Mutations in a minibinder designed against a nitroreductase

A helical glutamine stood out in the modelled site on the target, a nitroreductase from the Terrabacteria group: it both hydrogen-bonded to the backbone of a binder strand and lay against hydrophobic side chains. All structures and binding outcomes reported here came from computation, not experiment.

Target sequence: MVGVIHHRGRKSGRMYATPLGMRPLGDAFVMPRTFGENAAWYLNVKAAGWCVVTYRGREYTLVEPQVIEYSAAAPAFPRYELLQFRLIGINEYLRMRQAPADWSESTTRAPLMARA

Starting binder (92 residues): SEEATKQSVKDIWADLFRKEAEKGSPLAQELLDLLLNQPVEIRLYKIVGPQASGDPDPDAIDYSAFITLADGFILMMDVRVKDGIVKLKRNN

Predicted structure:
């Protein structure tokens, strides 16, 4: 259930790593929005349109962020985890699809700071 | 201390489950029993930097806190520690 999301800061352009609840569902991953007034990983991923997650020892490049509600997210999680999400007030989930196999590394598109 | 923070995280979860169990939830009662009556592992991951925090406060420490229950289930919450007080981070 726990993985690490690597997300680019929308102001800094730097990559950050955040531990996060996540589970696969079909060709996608579903992630509860953590509590916080402004969930930085969530805003960063939505702004970038992609992220990389490490889950059970494997890396997945994810694209196409979609905000979904509980009913769409629920199939990804056992009832045990859904109860905890409700008790801590999770009201939004992010679904992202795995990038296609021919999706190219985004390093040439990403860093304005890499080397201008 | 981190050990005091870990205990506070556990106490917050226990209170949440107890209140829900009082409403008649057998699942919440089961979670409470696992939390209190079996060994658990608690890990804290410090959230650093303004792009990671979302709401920085130089006098506070934010953690992503994870409790692994004996059956392998994982509880997670974000907390803020300020002036020795641990609070669940919420969208209020």
């Amino acid at each position: 259930m726990v993985g690490v999301i690597h997300h680019r800061g929308r102001k800094s352009g730097r990559m950050y790593a955040t531990p996060l609840g996540m589970r696969p569902l079909g060709d996608a991953f579903v992630m509860p929005r953590t509590f916080g007034e402004n969930a930085a990983w969530y805003l960063n991923v939505k702004a970038a349109g992609w992220c990389v997650v490490t889950y059970r020892g494997r890396e997945y490049t994810l694209v196409e962020p979609q905000v979904i509600e509980y009913s769409a997210a629920a199939p990804a999680f056992p009832r045990y985890e859904l109860l905890q999400f409700r008790l801590i007030g999770i009201n939004e989930y992010l679904r992202m699809r795995q990038a296609p196999a021919d999706w190219s590394e985004s390093t040439t598109r990403a860093p304005l700071m890499a080397r201008a | 201390s981190e050990e005091a923070t870990k205990q506070s995280v556990k106490d917050i979860w226990a209170d949440l489950f107890r209140k829900e169990a009082e409403k008649g939830s057998p699942l919440a009662q089961e979670l409470l029993d696992l939390l209190l009556n079996q060994p658990v592992e608690i890990r804290l991951y410090k959230i650093v930097g303004p792009q990671a925090s979302g709401d920085p406060d130089p006098d506070a420490i934010d953690y992503s806190a994870f409790i692994t229950l004996a059956d392998g289930f994982i509880l997670m919450m974000d907390v803020r520690v300020k002036d020795g007080i641990v609070k669940l981070k919420r969208n209020n």

Mutations always refer to the binder, and residues with three-letter names belong to the target unless assigned to the binder. The glutamine, Gln84, bonded to the backbone of binder Ile74 and Met76 in the third strand. The binder's first two helices covered Tyr80, Leu83, Leu87 and Ile88, and its Glu20 formed a salt bridge with Arg86. Its strands and loops reached Val2, Tyr16, Pro19, Thr34 and Gly36. Each candidate was made from, and compared with, the best design so far, termed the template.

L31M/L75E was predicted to weaken binding. Methionine 31 kept Tyr80 but lost Leu83. Glutamate 75 only grazed Gln84, which the leucine had rested against, and the backbone bond from binder Ile74 to Gln84 disappeared. A charge may be poorly suited to this strand edge.

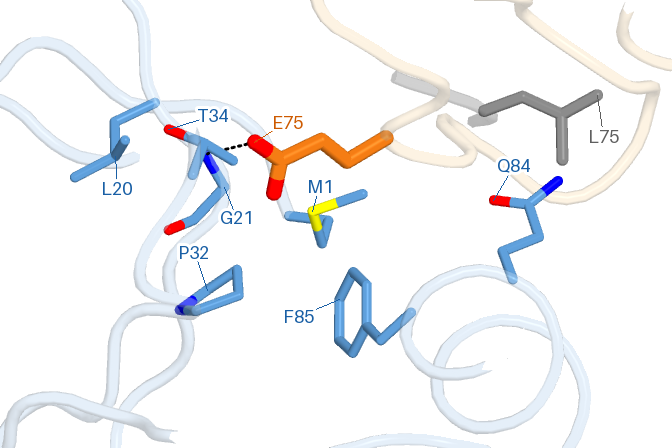
L75E near Met1, Gln84 and Phe85, with the old side chain gray, the new one orange and target residues blue. These views use one predicted model apiece and draw its polar contacts as dashes; the description keeps to bonds found in a majority of the models.

With L16F/Q51V in place, the binder underperformed the template in the predictions. Phenylalanine 16 made fuller contact with Leu87, and valine 51 lay against Tyr16 as the glutamine had. These contacts did not explain the decline.

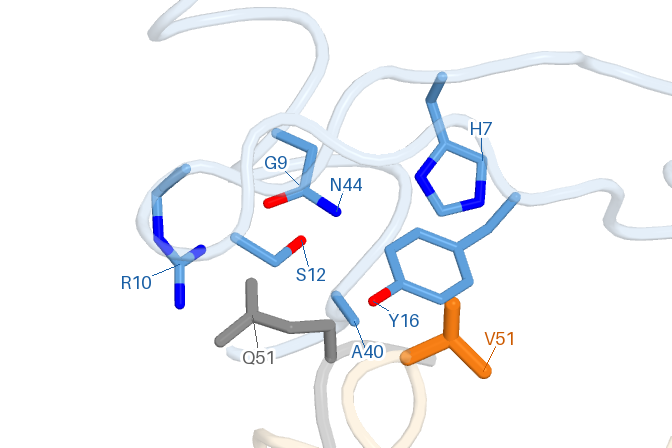
Q51V near Arg10, Ser12 and Tyr16.

Following E20M/L34Y/D78E, the target was expected to be bound far worse than by the template. Methionine 20 retained Leu87 but could not pair with Arg86, a plausible cost. Tyrosine 34 lost a marginal contact with Tyr80, and the longer acid at 78 moved from Thr34 to Phe35, hydrogen-bonding to its backbone.

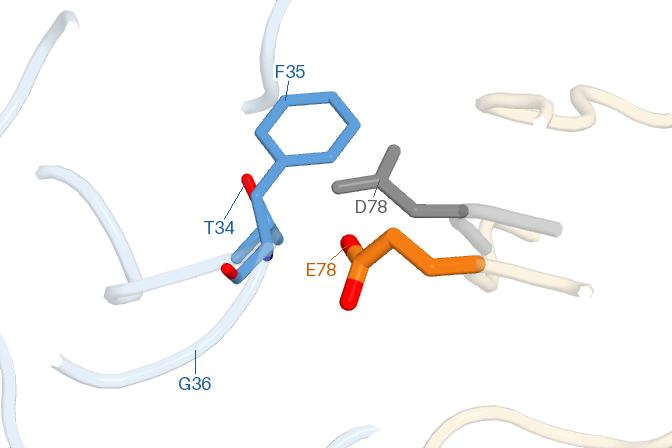
D78E beside Thr34, Phe35 and Gly36.

L16A/F73Y had essentially no effect on predicted binding. Alanine removed only a peripheral contact, and tyrosine 73 kept an aromatic ring against Tyr80. Binder Ile74 gained a backbone bond to Tyr80 but lost Val2, while binder Leu31 lost Tyr80. The template was retained.

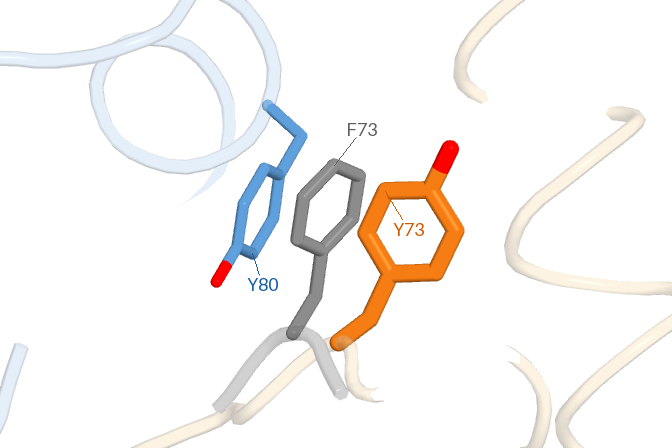
F73Y beside Tyr80.

Carrying Q51W/D71V/R90N, the binder roughly matched the template's modelled binding. Tryptophan 51 left Tyr16 and only brushed Lys11 and Ala40, so the original glutamine contact appeared dispensable. Positions 71 and 90 were marginal to the interface before and after.

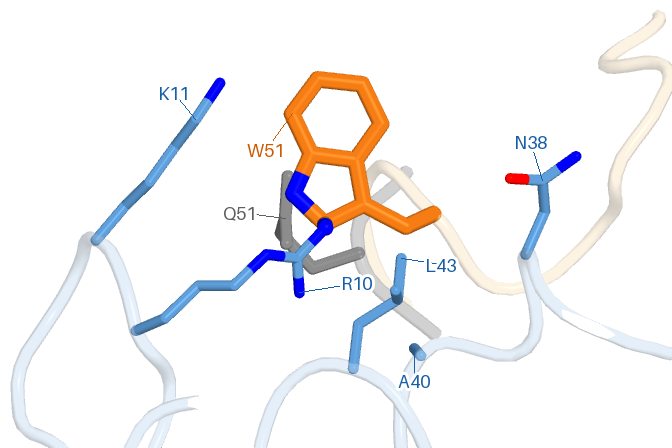
Q51W near Arg10, Lys11 and Ala40, with the old binder overlaid on the new pose.

After L34V/D78R/N91A, the target was predicted to be bound about as well as by the template. Valine 34 made no stable contact, and arginine 78 lay against Phe35 instead of Thr34. Alanine 91 gave up the hydrogen bond to Gly36 but met Ile90 and bonded backbone to backbone with Ile88, while binder Asn92 reached Gly89. These gains may have offset the losses.

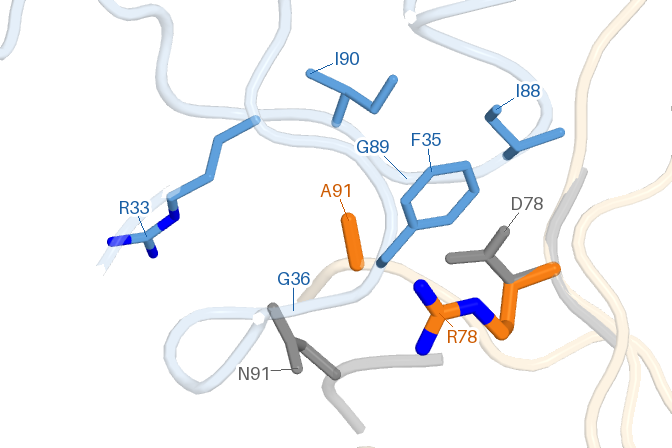
N91A and D78R near Phe35, Gly36, Ile88 and Ile90, with the old binder overlaid on the new pose.

L34Q/A52R/L75F weakened computed binding. Glutamine 34 stayed clear of the target, but arginine 52 reached Thr18, Phe35 and the Pro19 backbone, and phenylalanine 75 added Tyr80. However, binder Met76 lost Gly21, and the bond from binder Ile74 to Gln84 was again absent. New side-chain contacts apparently did not compensate for a disturbed strand.

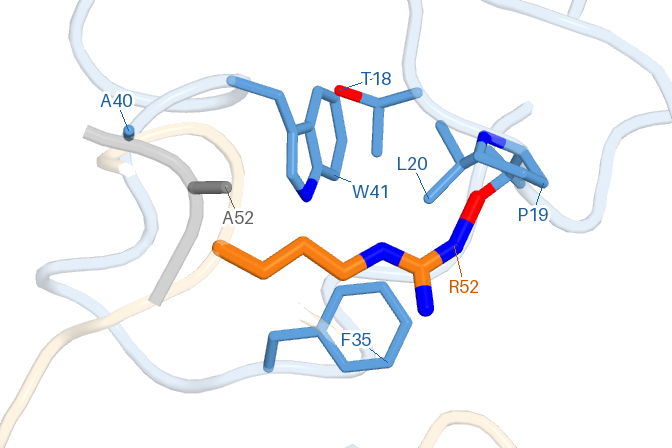
A52R near Thr18, Pro19 and Phe35, with the old binder overlaid on the new pose.

With W13M/L69F/L75K, the binder fell far below the template in predicted binding. Methionine 13 kept Gln84 but lost Ile88, which the broad tryptophan ring had also covered. Position 69 remained outside the interface. Lysine 75 contacted Tyr80 and Gln84, yet binder Ile74 lost its Gln84 bond, as with glutamate and phenylalanine. That pattern suggested leucine helped to position the strand.

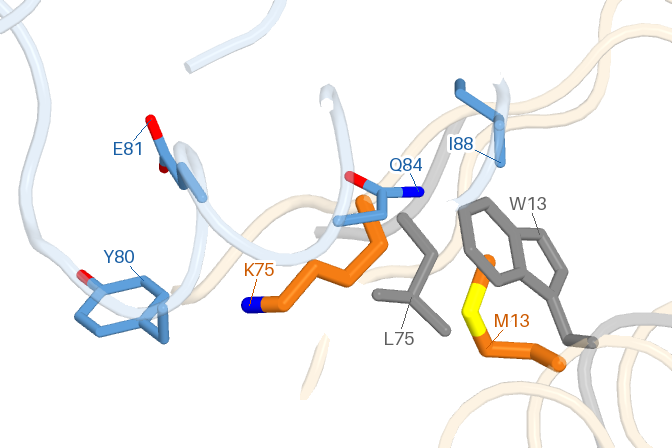
L75K and W13M near Tyr80, Gln84 and Ile88.

Following A28Y/F66Y/L69K, the target was expected to be bound much less well than by the template. Tyrosine 28 gained contacts with Leu83 and Leu87, including a backbone hydrogen bond to Leu83, but neighbouring binder Leu27 lost Tyr80. Tyrosine 66 kept Val2 and lost Pro19, perhaps because a hydroxyl suited this nonpolar patch poorly. Lysine 69 made no lasting target contact, although it could have affected the binder's own fold.

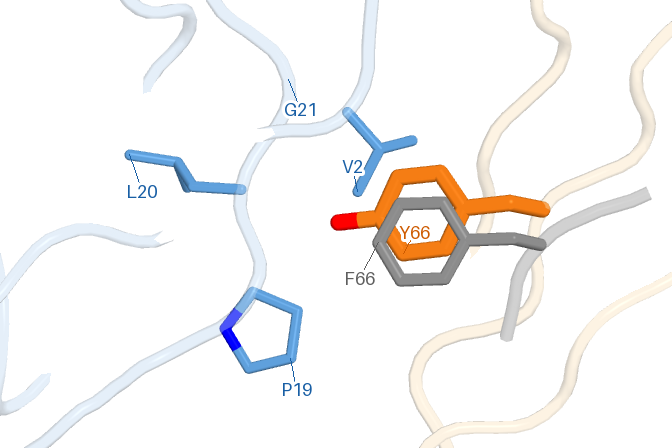
F66Y near Val2, Pro19 and Gly21.

A28Q/D78E sharply weakened predicted binding. The original alanine had skimmed Leu83 and the aspartate had rested on Thr34, but the mutant could not be placed reliably on the target. Its contacts, and the cause of the decline, therefore remained uncertain.

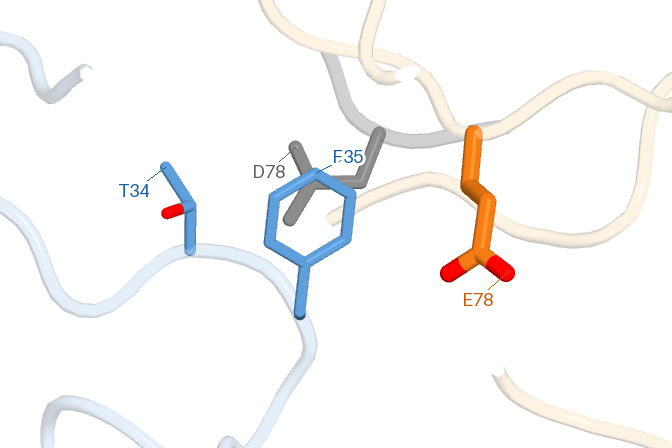
D78E near Thr34 and Phe35.

With L16F/E20K/M76F in place, the modelled binder greatly underperformed the template. Phenylalanine 16 covered Leu87 and Ile88, but lysine 20 removed the salt bridge to Arg86. Phenylalanine 76 kept Phe85 and the Gln84 bond while exchanging Met1, Gly21 and Pro32 for Thr34, suggesting that a rigid ring could not follow the flexible methionine's path. Binder Leu27 also lost Arg79 and Tyr80.

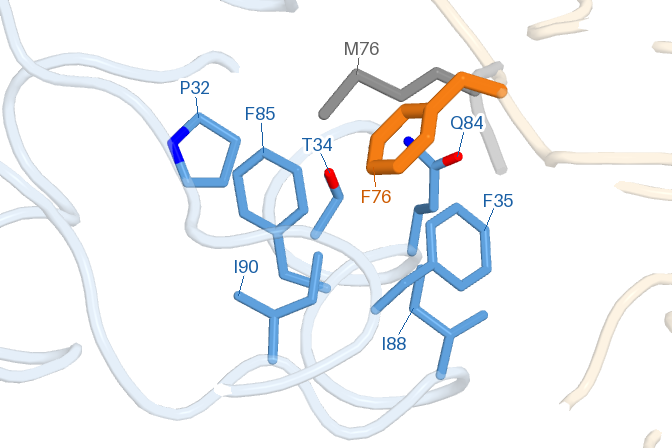
M76F near Pro32, Thr34, Gln84 and Phe85.

After E20K/D78L/N91R, the target was predicted to be bound worse than by the template. Lysine 20 lay against Leu83 and Leu87, again without the salt bridge, and leucine 78 moved from Thr34 to Phe35. Arginine 91 replaced the Gly36 hydrogen bond with a salt bridge to Glu37, but came close to the similarly charged Arg33, which may have cancelled the benefit.

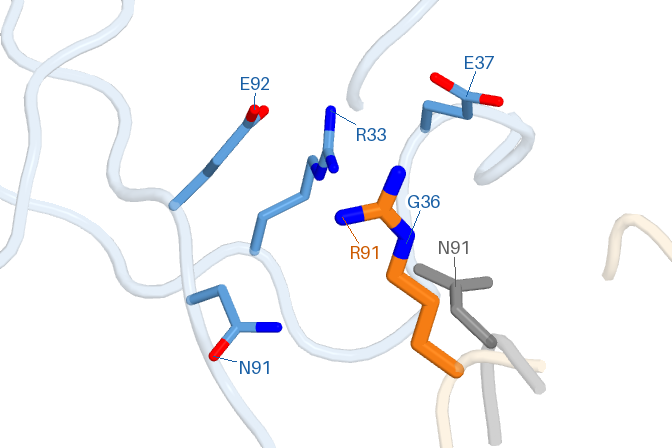
N91R near Arg33, Gly36 and Glu37.

F66E/N91R reduced expected binding. Glutamate 66 lost both Val2 and Pro19, consistent with this patch preferring a hydrophobic ring. Binder Tyr45, Ile74 and Met76 also lost Pro19, Met1 and Gly21, respectively. Arginine 91 this time lay against Phe35, without the Glu37 pairing.

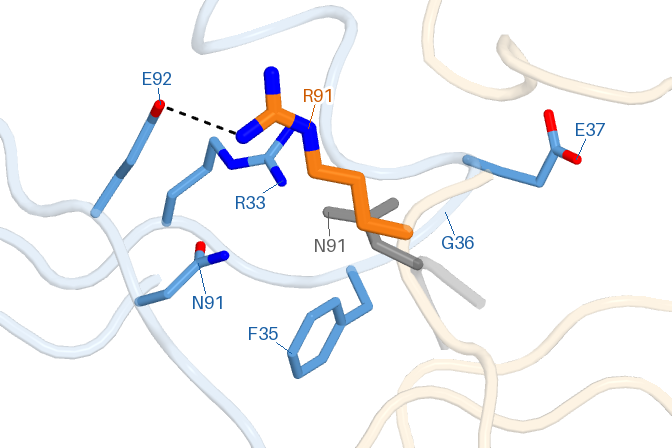
N91R near Arg33, Phe35 and Glu37.

With V48E/P50D, the binder outperformed the template in predicted binding. Neither original loop residue had held a stable target contact, and glutamate 48 still made none. Aspartate 50, however, lay against Tyr16 and hydrogen-bonded to it, while binder Gln51 gained a bond to Thr18. The carboxylate, an acceptor that proline lacks, probably anchored the loop, although the mutations were not tested separately. This candidate became the template.

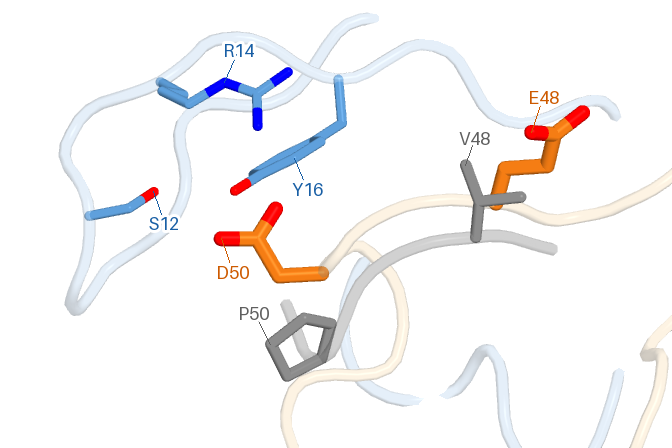
P50D and V48E near Ser12, Arg14 and Tyr16.

Following L16I/L27Y/I74A, the target was expected to be bound worse than by the new template. Isoleucine 16 met Leu87, but tyrosine 27 kept only Tyr80, losing Arg79 and Leu83. Alanine 74 retained the Gln84 backbone bond but lost Met1, Val2 and the template's bond to Tyr80. Reduced hydrophobic coverage probably outweighed a new bond between binder Glu30 and Tyr80.

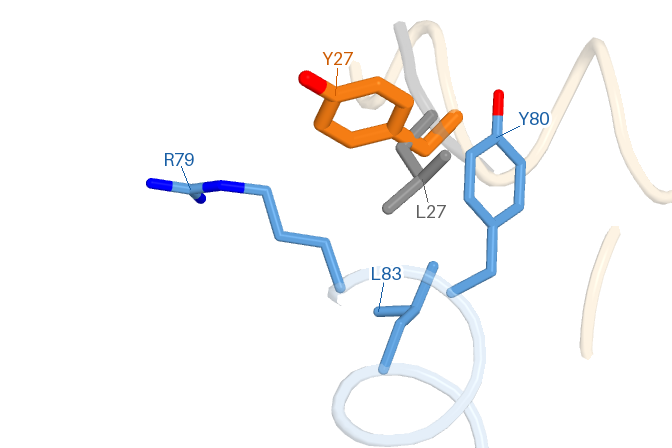
L27Y near Arg79, Tyr80 and Leu83.

Q51N/S64A/K89L improved predicted binding. Asparagine 51 gave up Tyr16 and Thr18 and only brushed Arg10, Lys11 and Ala40. Alanine 64 and leucine 89 both settled against Phe35, where the serine and lysine had been marginal to the interface. Nonpolar surroundings for that ring were a likely benefit, though no single mutation could be credited. This candidate became the template.

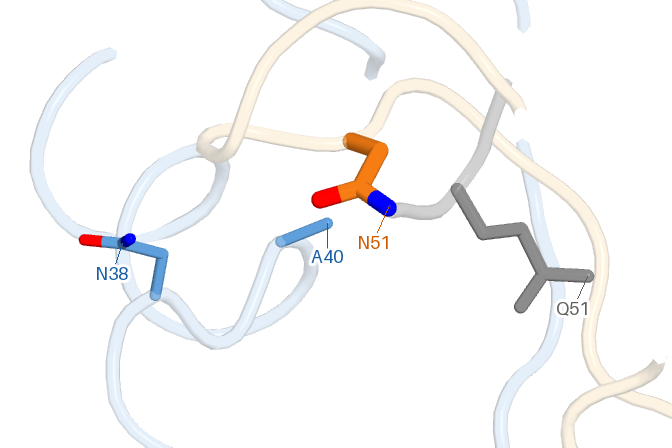
Q51N near Asn38 and Ala40, with the old binder overlaid on the new pose.

With F73E/D78Q in place, the binder underperformed the template in the model. Glutamate 73 still touched Tyr80 but offered no aromatic surface. Glutamine 78 kept Phe35 while losing Thr34 and the aspartate's bond to the Phe35 backbone. Binder Asp50 also lost its Tyr16 bond, and binder Ile74 lost Met1 and its Tyr80 bond, suggesting a broader loosening.

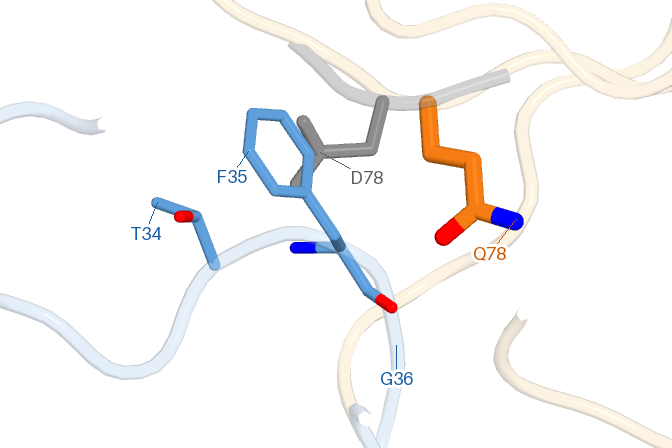
D78Q beside Thr34, Phe35 and Gly36.

The best design overall carried V48E/P50D/Q51N/S64A/K89L. It was predicted to bind better than the starting design, with a confidently modelled interface in which binder Asp50 hydrogen-bonded to Ser12, Tyr16 and the backbone of Arg10, Lys11 and Ser12.

Final binder: SEEATKQSVKDIWADLFRKEAEKGSPLAQELLDLLLNQPVEIRLYKIEGDNASGDPDPDAIDYAAFITLADGFILMMDVRVKDGIVKLLRNN

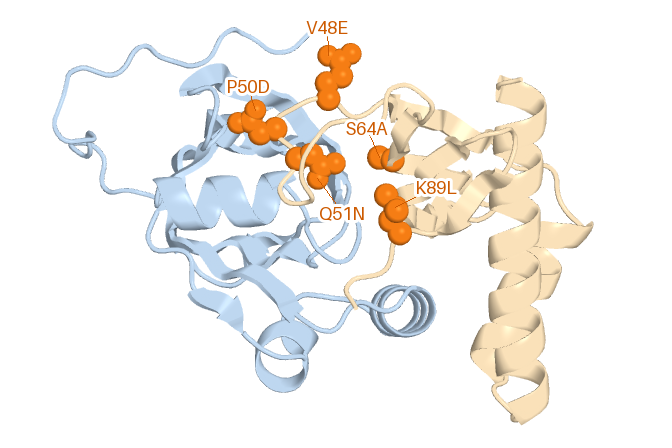
The final complex, with the target pale blue, the binder pale orange and side chains differing from the start shown as orange spheres.

Although mutations were only tested in groups, the predictions favored a binder strand bonded to Gln84, with isoleucine at 74 against Met1 and Val2, leucine at 75, and flexible methionine at 76. On the target helix, they favored tryptophan at binder position 13 over Ile88, leucine at 27 against Arg79, Tyr80 and Leu83, an aromatic ring at 73 against Tyr80, and glutamate at 20 opposite Arg86. Elsewhere, they favored phenylalanine at 66 on Val2 and Pro19, aspartate at 50 beside Tyr16, and nonpolar residues at 64 and 89 around Phe35. Aspartate was the safest choice at 78, though arginine was tolerated in one combination. Predicted binding fell in candidates that replaced binder Leu75, Glu20 or Phe66, enlarged Ala28, or placed glutamate at 73 or 78 or arginine at 91, and added contacts seldom appeared to compensate for disturbing the established ones.